# Nanobody substitutions against an archaeal TATA-box-binding protein

The target was TATA-box-binding protein from a Euryarchaeota archaeon.

Target sequence: MSDEGLKSENGEMLAEFSLGKAVLLELANERFNDINLDNNINALRIDAKRHECRIILFSNGKGIVLGQKSRKVIELAVSYWKNLLEKEGTLA

Starting nanobody (both chains numbered sequentially, without an antibody scheme): EVQLQESGGGLVQAGGSLRLSCAASGSSLSNYDAGWYRQAPGKQREVVAVISYDGTTYYVDSVKGRFTISRDNAKNTVYLQMNSLKPEDTAVYYCNVWKYYGKLTSEWGKGTLVTVSS

A model of the two together, with the target as the first chain:
């Protein structure tokens, strides 16, 4: 994940990121209890409890992280979910 | 159950300002993340701005520096202050709130039209 995808406001980190791959939204929604599909915005809403944040992940593989202030923890959260999504065959 | 009502839309000249309000009833928004989204005719609904329940904000690049999302939990309301409006900001603006408490709870408003004329 590059620094170009990380932006800070009010002393907090609000990260944009890219997985570099498209996301099979319906399949991911079926595979994960912590994921909900929102067809209004063609995105997944992810409850990233392990890293105490929430993620909105769009079908083109771009996303945002909400509620986490540490760049290192944000990077770990994105990496964790990328690996899970790859393992379940939900990235194209 | 949360019900949402957007208001504050209308017709404004380019360079002008509008303040959108999203008033919630039925439950407190204090534990909800919230966002404003917009949909122009024939296009998909897109994120404009998001605010977490602890106040962290995100803005899409096209509105950064011009729009400000905020919340007032005492009034159970989420706001979008839109300054320096451009014709490409013309859209129906939707409020969405969501939270995780065992499960995702998500509610959408009905939308408020913003038209920016040149």
């Amino acid at each position: 994940m590059s620094d170009e995808g990380l932006k800070s406001e009010n002393g907090e980190m609000l990260a944009e990121f890219s997985l570099g791959k498209a996301v099979l939204l319906e399949l991911a929604n079926e595979r994960f209890n912590d994921i909900n599909l929102d067809n209004n915005i063609n995105a997944l809403r992810i409850d990233a409890k392990r890293h105490e944040c929430r993620i909105i992940l769009f079908s083109n593989g771009k996303g945002i992280v909400l509620g986490q202030k540490s760049r290192k923890v944000i990077e770990l959260a994105v990496s964790y979910w990328k690996n899970l999504l790859e393992k379940e065959g939900t990235l194209a | 159950e949360v019900q949402l009502q957007e208001s504050g839309g209308g017709l404004v000249q380019a360079g002008g300002s509008l303040r959108l309000s999203c008033a919630a009833s039925g439950s407190s928004l204090s534990n909800y993340d919230a966002g404003w989204y917009r949909q122009a005719p024939g296009k998909q609904r897109e994120v404009v701005a998001v605010i977490s329940y602890d106040g962290t904000t995100y803005y899409v690049d096209s509105v950064k520096g011009r729009f400000t999302i905020s919340r007032d939990n005492a009034k159970n309301t989420v706001y979008l202050q839109m300054n320096s409006l451009k014709p490409e900001d013309t859209a129906v603006y939707y409020c969405n709130v969501w939270k995780y408490y065992g499960k995702l709870t998500s509610e959408w408003g009905k939308g408020t039209l913003v038209t920016v004329s040149s």

All structures and outcomes here are computed predictions, untested by experiment.

## CDR3 and the target's R45 and R54

The first step was L104Y+S106Y, and its predicted binding was far inferior to the starting design's. In CDR3, L104 had packed against target N36 and R45, while S106 had no consistent contact. The variant could not be placed reliably. Added bulk may have crowded the site, but neither tyrosine could be blamed individually.

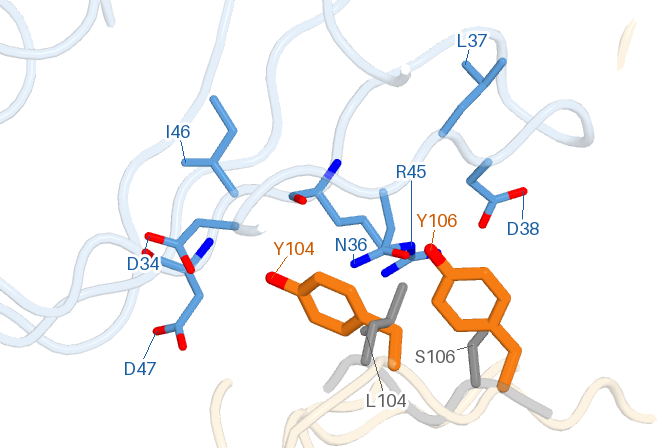
L104Y+S106Y near target N36, D38 and R45, with old side chains gray, new ones orange and target residues blue. Throughout, dashed lines are the polar contacts of just the one model drawn; the text counts only contacts that most of the models share.

Next came D33R+Y59D, whose computed effect on binding was strongly unfavorable. D33 in CDR1 had formed a salt bridge with target R54, whereas Y59 in CDR2 had no stable partner. No dependable binding mode emerged. Facing one arginine with another was a plausible cause, although Y59D may have contributed.

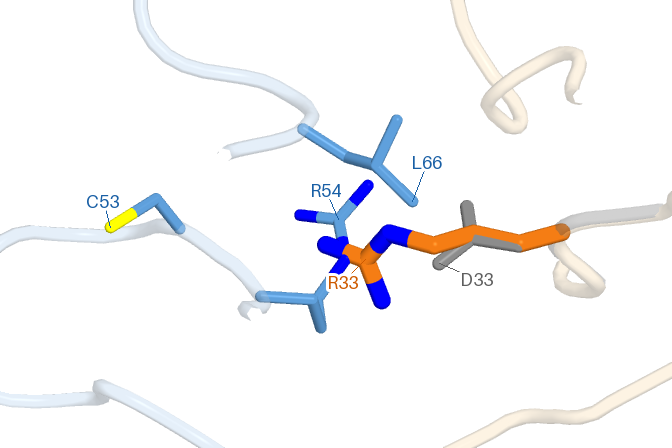
D33R overlaid on the earlier design's pose, beside target R54 and L66.

The S106N variant was predicted to perform far better than the starting nanobody. Where serine had been idle, asparagine hydrogen-bonded to target D38 and R45 and packed against the latter. An amide both donates and accepts hydrogen bonds, which probably suited this acid and base pair. Binder Y100 lost a hydrogen bond to the target's I46 backbone but gained one to N36, while binder W108 bonded to target D38 and W98 reached target R54. This became the working design.

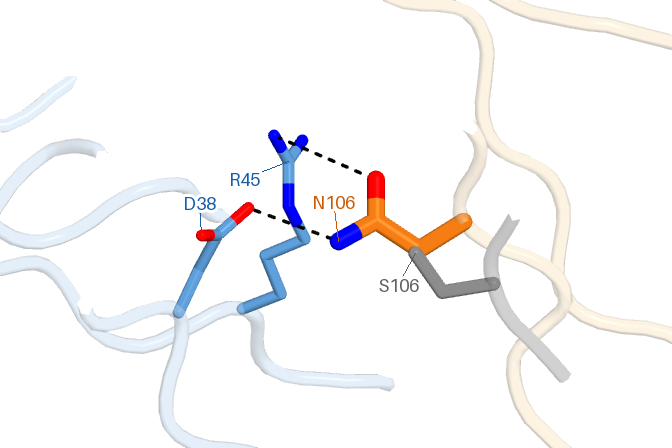
S106N with target D38 and R45.

## CDR2 and CDR3 side chains

With Y53F+T57N, both in CDR2, the modelled complex bound about as tightly as the working design. Phenylalanine rested against target R54 as tyrosine had, suggesting that the hydroxyl was dispensable. Position 57 went from grazing target E4 and L14 to grazing E12 and L14. Neither substitution was kept.

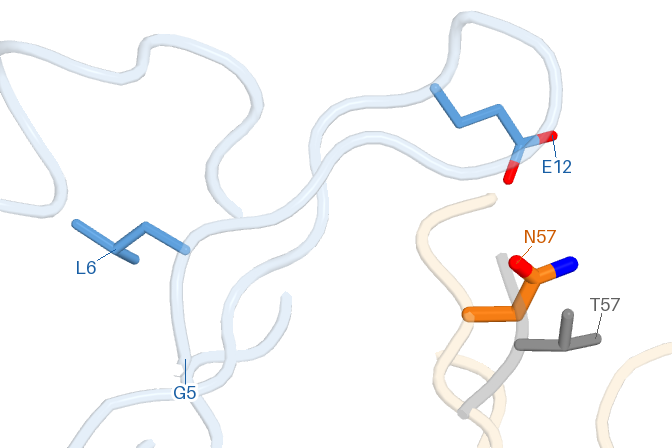
T57N near target G5, L6 and E12.

Set against the working design, W98E was far inferior in predicted binding. This CDR3 tryptophan had lain across target R45, R54, I56 and L66, and its replacement left no credible pose. Glutamate might seem a good match for arginines, but it probably could not replace a broad ring covering both their stems and the hydrophobic residues.

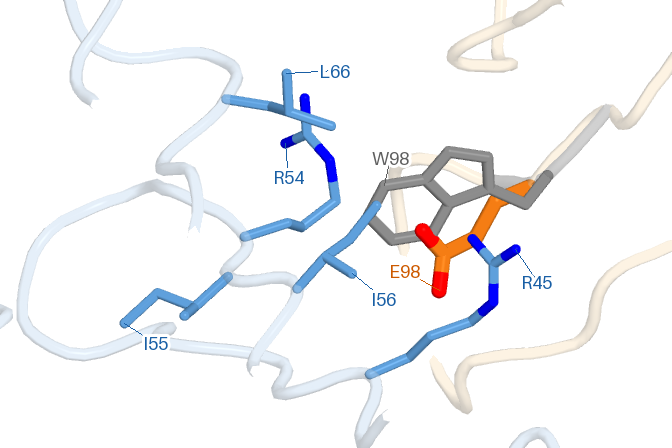
W98E among target R45, R54, I56 and L66.

For L104Y alone, the computed effect on binding was favorable. Tyrosine kept leucine's partners, target N36 and R45, perhaps offering them a flatter surface. Binder Y100 gained a hydrogen bond to the N36 backbone, while binder V50 lost touch with target I64. L104Y joined S106N in the working design. In hindsight, S106Y was the likelier problem in the first step, though it was never tried alone.

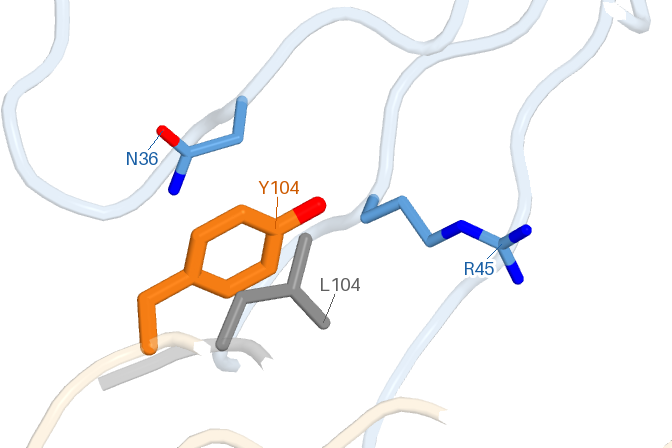
L104Y beside target N36 and R45.

## CDR1, CDR2 and the target's N-terminal loop

D54S was predicted to perform on par with the working design and was not adopted. The CDR2 aspartate had only brushed target G67, and serine formed a hydrogen bond to target E12. Meanwhile, binder Y100 traded its bond to the target's N36 backbone for packing against that residue. The new bond to E12 brought no evident net gain.

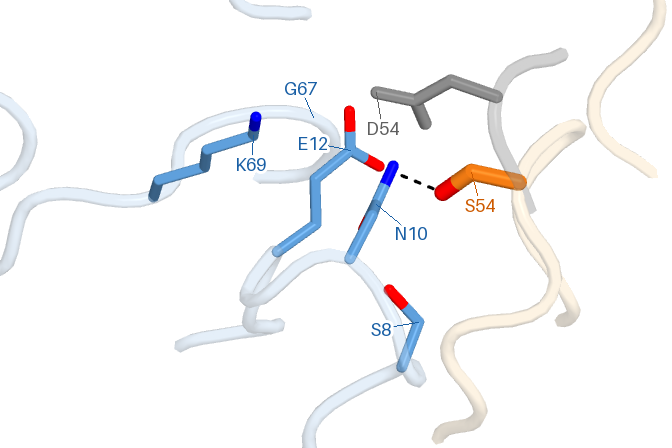
D54S near target N10, E12 and G67.

The D33W complex was modelled as binding far less tightly than the working design. Tryptophan still touched target R54 and L66 but could not form aspartate's salt bridge. The nanobody shifted, separating its Q44, V47 and Y53 from target N42, F58 and R54, respectively. Lost charge, added bulk or both could have been responsible.

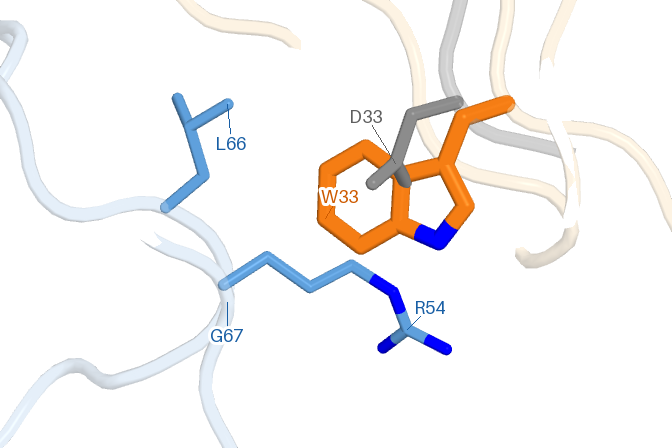
D33W beside target R54, L66 and G67.

Compared with the working design, T57S was indistinguishable in predicted binding, so threonine stayed. It had made no lasting contact in that design, and serine only skimmed target E12 and L14. As with asparagine earlier, the side chain here seemed to matter little.

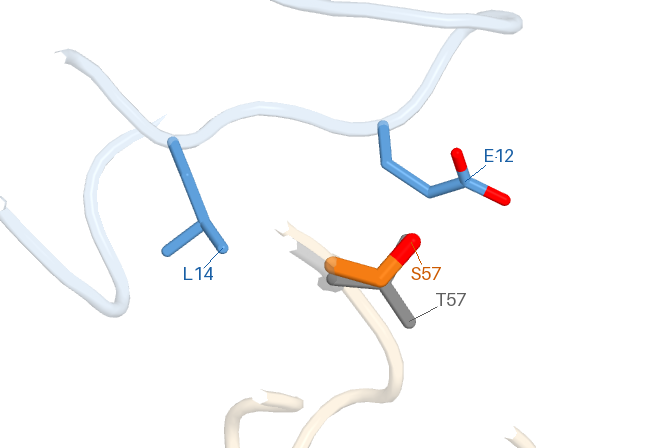
T57S near target E12 and L14.

The computed effect of D54R+T56A on binding was favorable. Binder position 54 moved from a faint contact with target G67 to light contacts with S8, E9, N10 and E12. T56 had scarcely reached target M13 and K69, but alanine nestled against K7, S8, E12 and M13. Binder S52 also gained a hydrogen bond to target E12, and Y100 again swapped its N36 backbone bond for packing.

A smaller residue may have let the target's loop approach, and arginine may have suited its acidic side chains, although no salt bridge appeared there. Their contributions could not be separated, and both entered the working design.

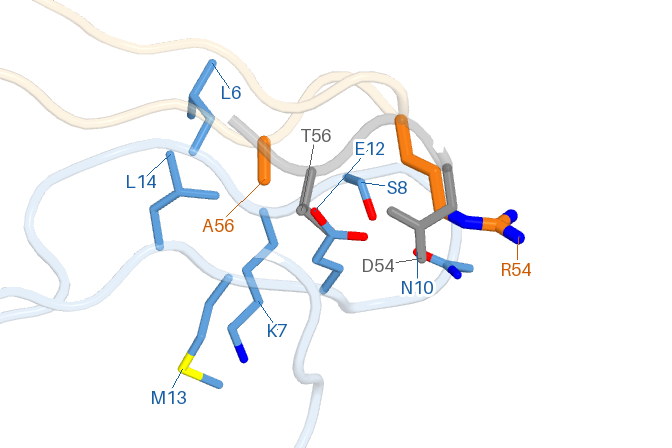
D54R+T56A beside target K7, S8, N10, E12 and M13.

A56M was predicted to perform worse than this working design. Methionine retained target S8 and E12 but lost K7 and M13, and binder D33 no longer packed against target L66. Like threonine, it engaged less of the loop than alanine, consistent with a snug space. Alanine was retained.

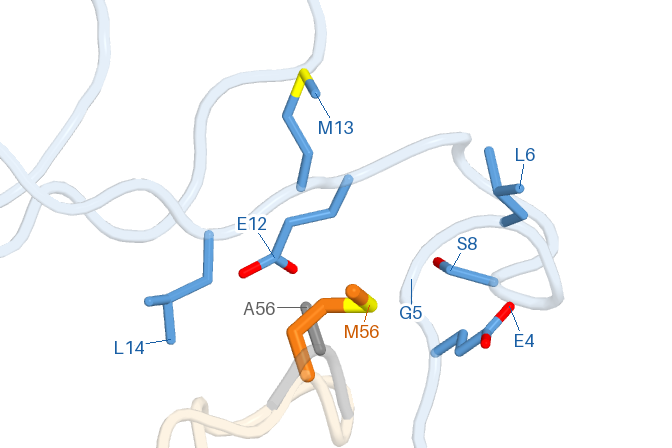
A56M near target S8, E12 and M13.

With Y58V, the complex was expected to bind about as tightly as the working design. Valine met the same target residues as the CDR2 tyrosine: L14, E16 and I64. A smaller hydrophobic group apparently sufficed, but the substitution was not carried forward.

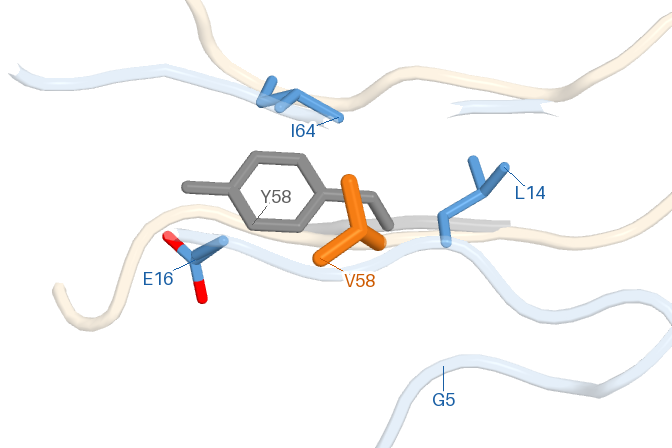
Y58V with target L14, E16 and I64.

Against the working design, S52R was far inferior in modelled binding. The CDR2 serine had hydrogen-bonded to target E12, and the variant had no trustworthy placement. Arginine could in principle pair with that glutamate, but it was probably too long for the available room.

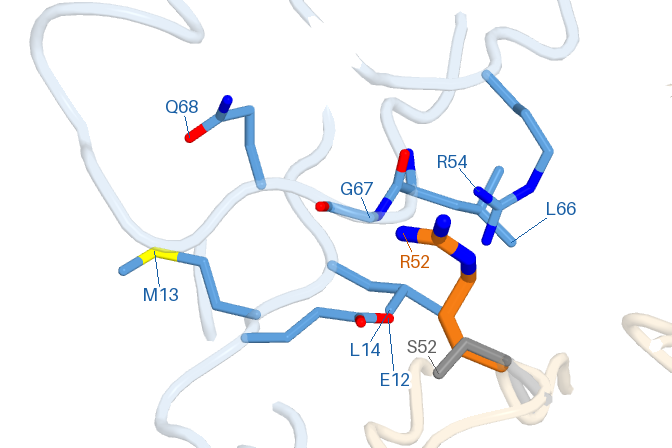
S52R superimposed on the earlier design's pose, near target E12, M13 and L66.

## The target's strand surface

Y100R had an unfavorable predicted effect on binding and was dropped. The CDR3 tyrosine had packed against target N36, R45, I46 and D47, with hydrogen bonds to N36 and the R45 backbone. Arginine kept the N36 bond, formed a salt bridge with D47 and touched target R54. However, it gave up the R45 and I46 contacts, and binder N106 lost its hydrogen bond to target R45. The charge pair apparently did not repay the loss of the ring.

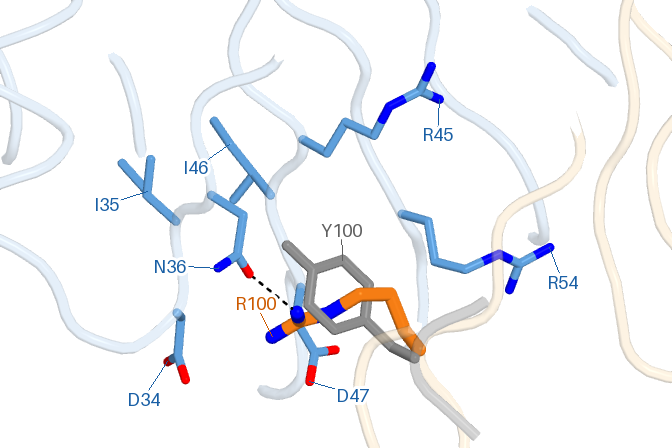
Y100R among target N36, R45, D47 and R54.

The D33S variant was predicted to perform far worse than the working design. Serine made no persistent contact, losing both the salt bridge to target R54 and the packing against L66. Binder Y100 moved its packing from target N36 to R54, W98 lost target R54, and N106 lost its bond to target R45. Since a small replacement also fared badly, bulk alone could not explain the results at this position, and the aspartate's charge was probably important.

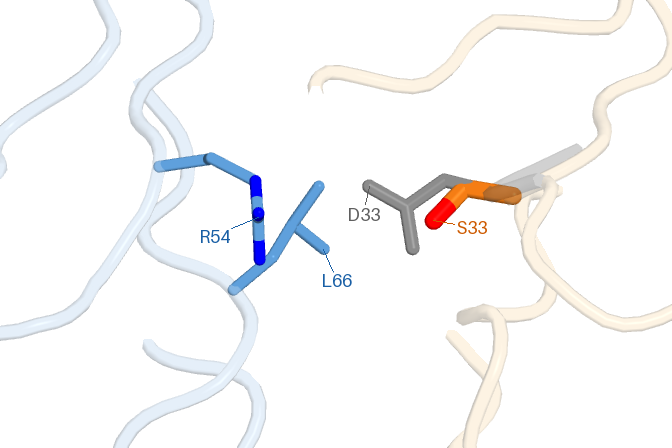
D33S beside target R54 and L66.

The V50W complex was computed to bind far less tightly than the working design. This CDR2 valine had sat against target L14, and no convincing pose was found with tryptophan. The surroundings were hydrophobic, but likely too cramped for so large a ring.

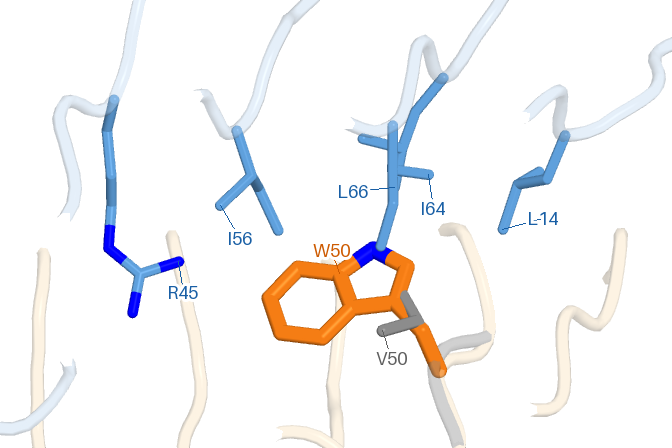
V50W placed on the earlier design's pose, near target L14, I56, I64 and L66.

## What the predictions favor

The best design was D54R+T56A+L104Y+S106N, with predicted binding far better than the start and a confidently modelled interface.

Its sequence: EVQLQESGGGLVQAGGSLRLSCAASGSSLSNYDAGWYRQAPGKQREVVAVISYRGATYYVDSVKGRFTISRDNAKNTVYLQMNSLKPEDTAVYYCNVWKYYGKYTNEWGKGTLVTVSS

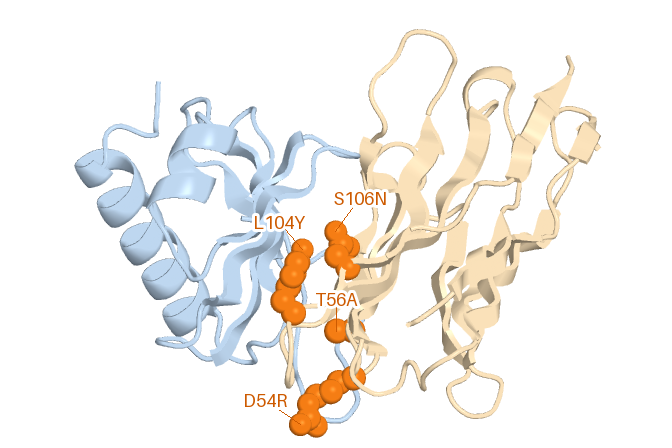
The whole final complex, with the target pale blue, the binder pale orange and side chains differing from the start as orange spheres.

On the target's strands, the predictions favored an acid at binder position 33 facing target R54, a broad aromatic at 98 over R45, R54, I56 and L66, and tyrosines at 100 and 104 around target N36 and R45. An amide at 106, linking target D38 and R45, gave the largest predicted gain from a single substitution. Framework residues Y37, R45, V47 and W108, never varied, covered target N40, I41 and F58.

In CDR2, the predictions favored compact side chains: valine at 50, serine at 52 and alanine at 56, the last introduced together with arginine at 54. Positions 53, 57 and 58 tolerated the replacements tried. The things to avoid were removing the charge at 33, adding bulk at 50, 52 or 56, and trading the rings at 98 or 100 for charged side chains, even with an opposite charge nearby.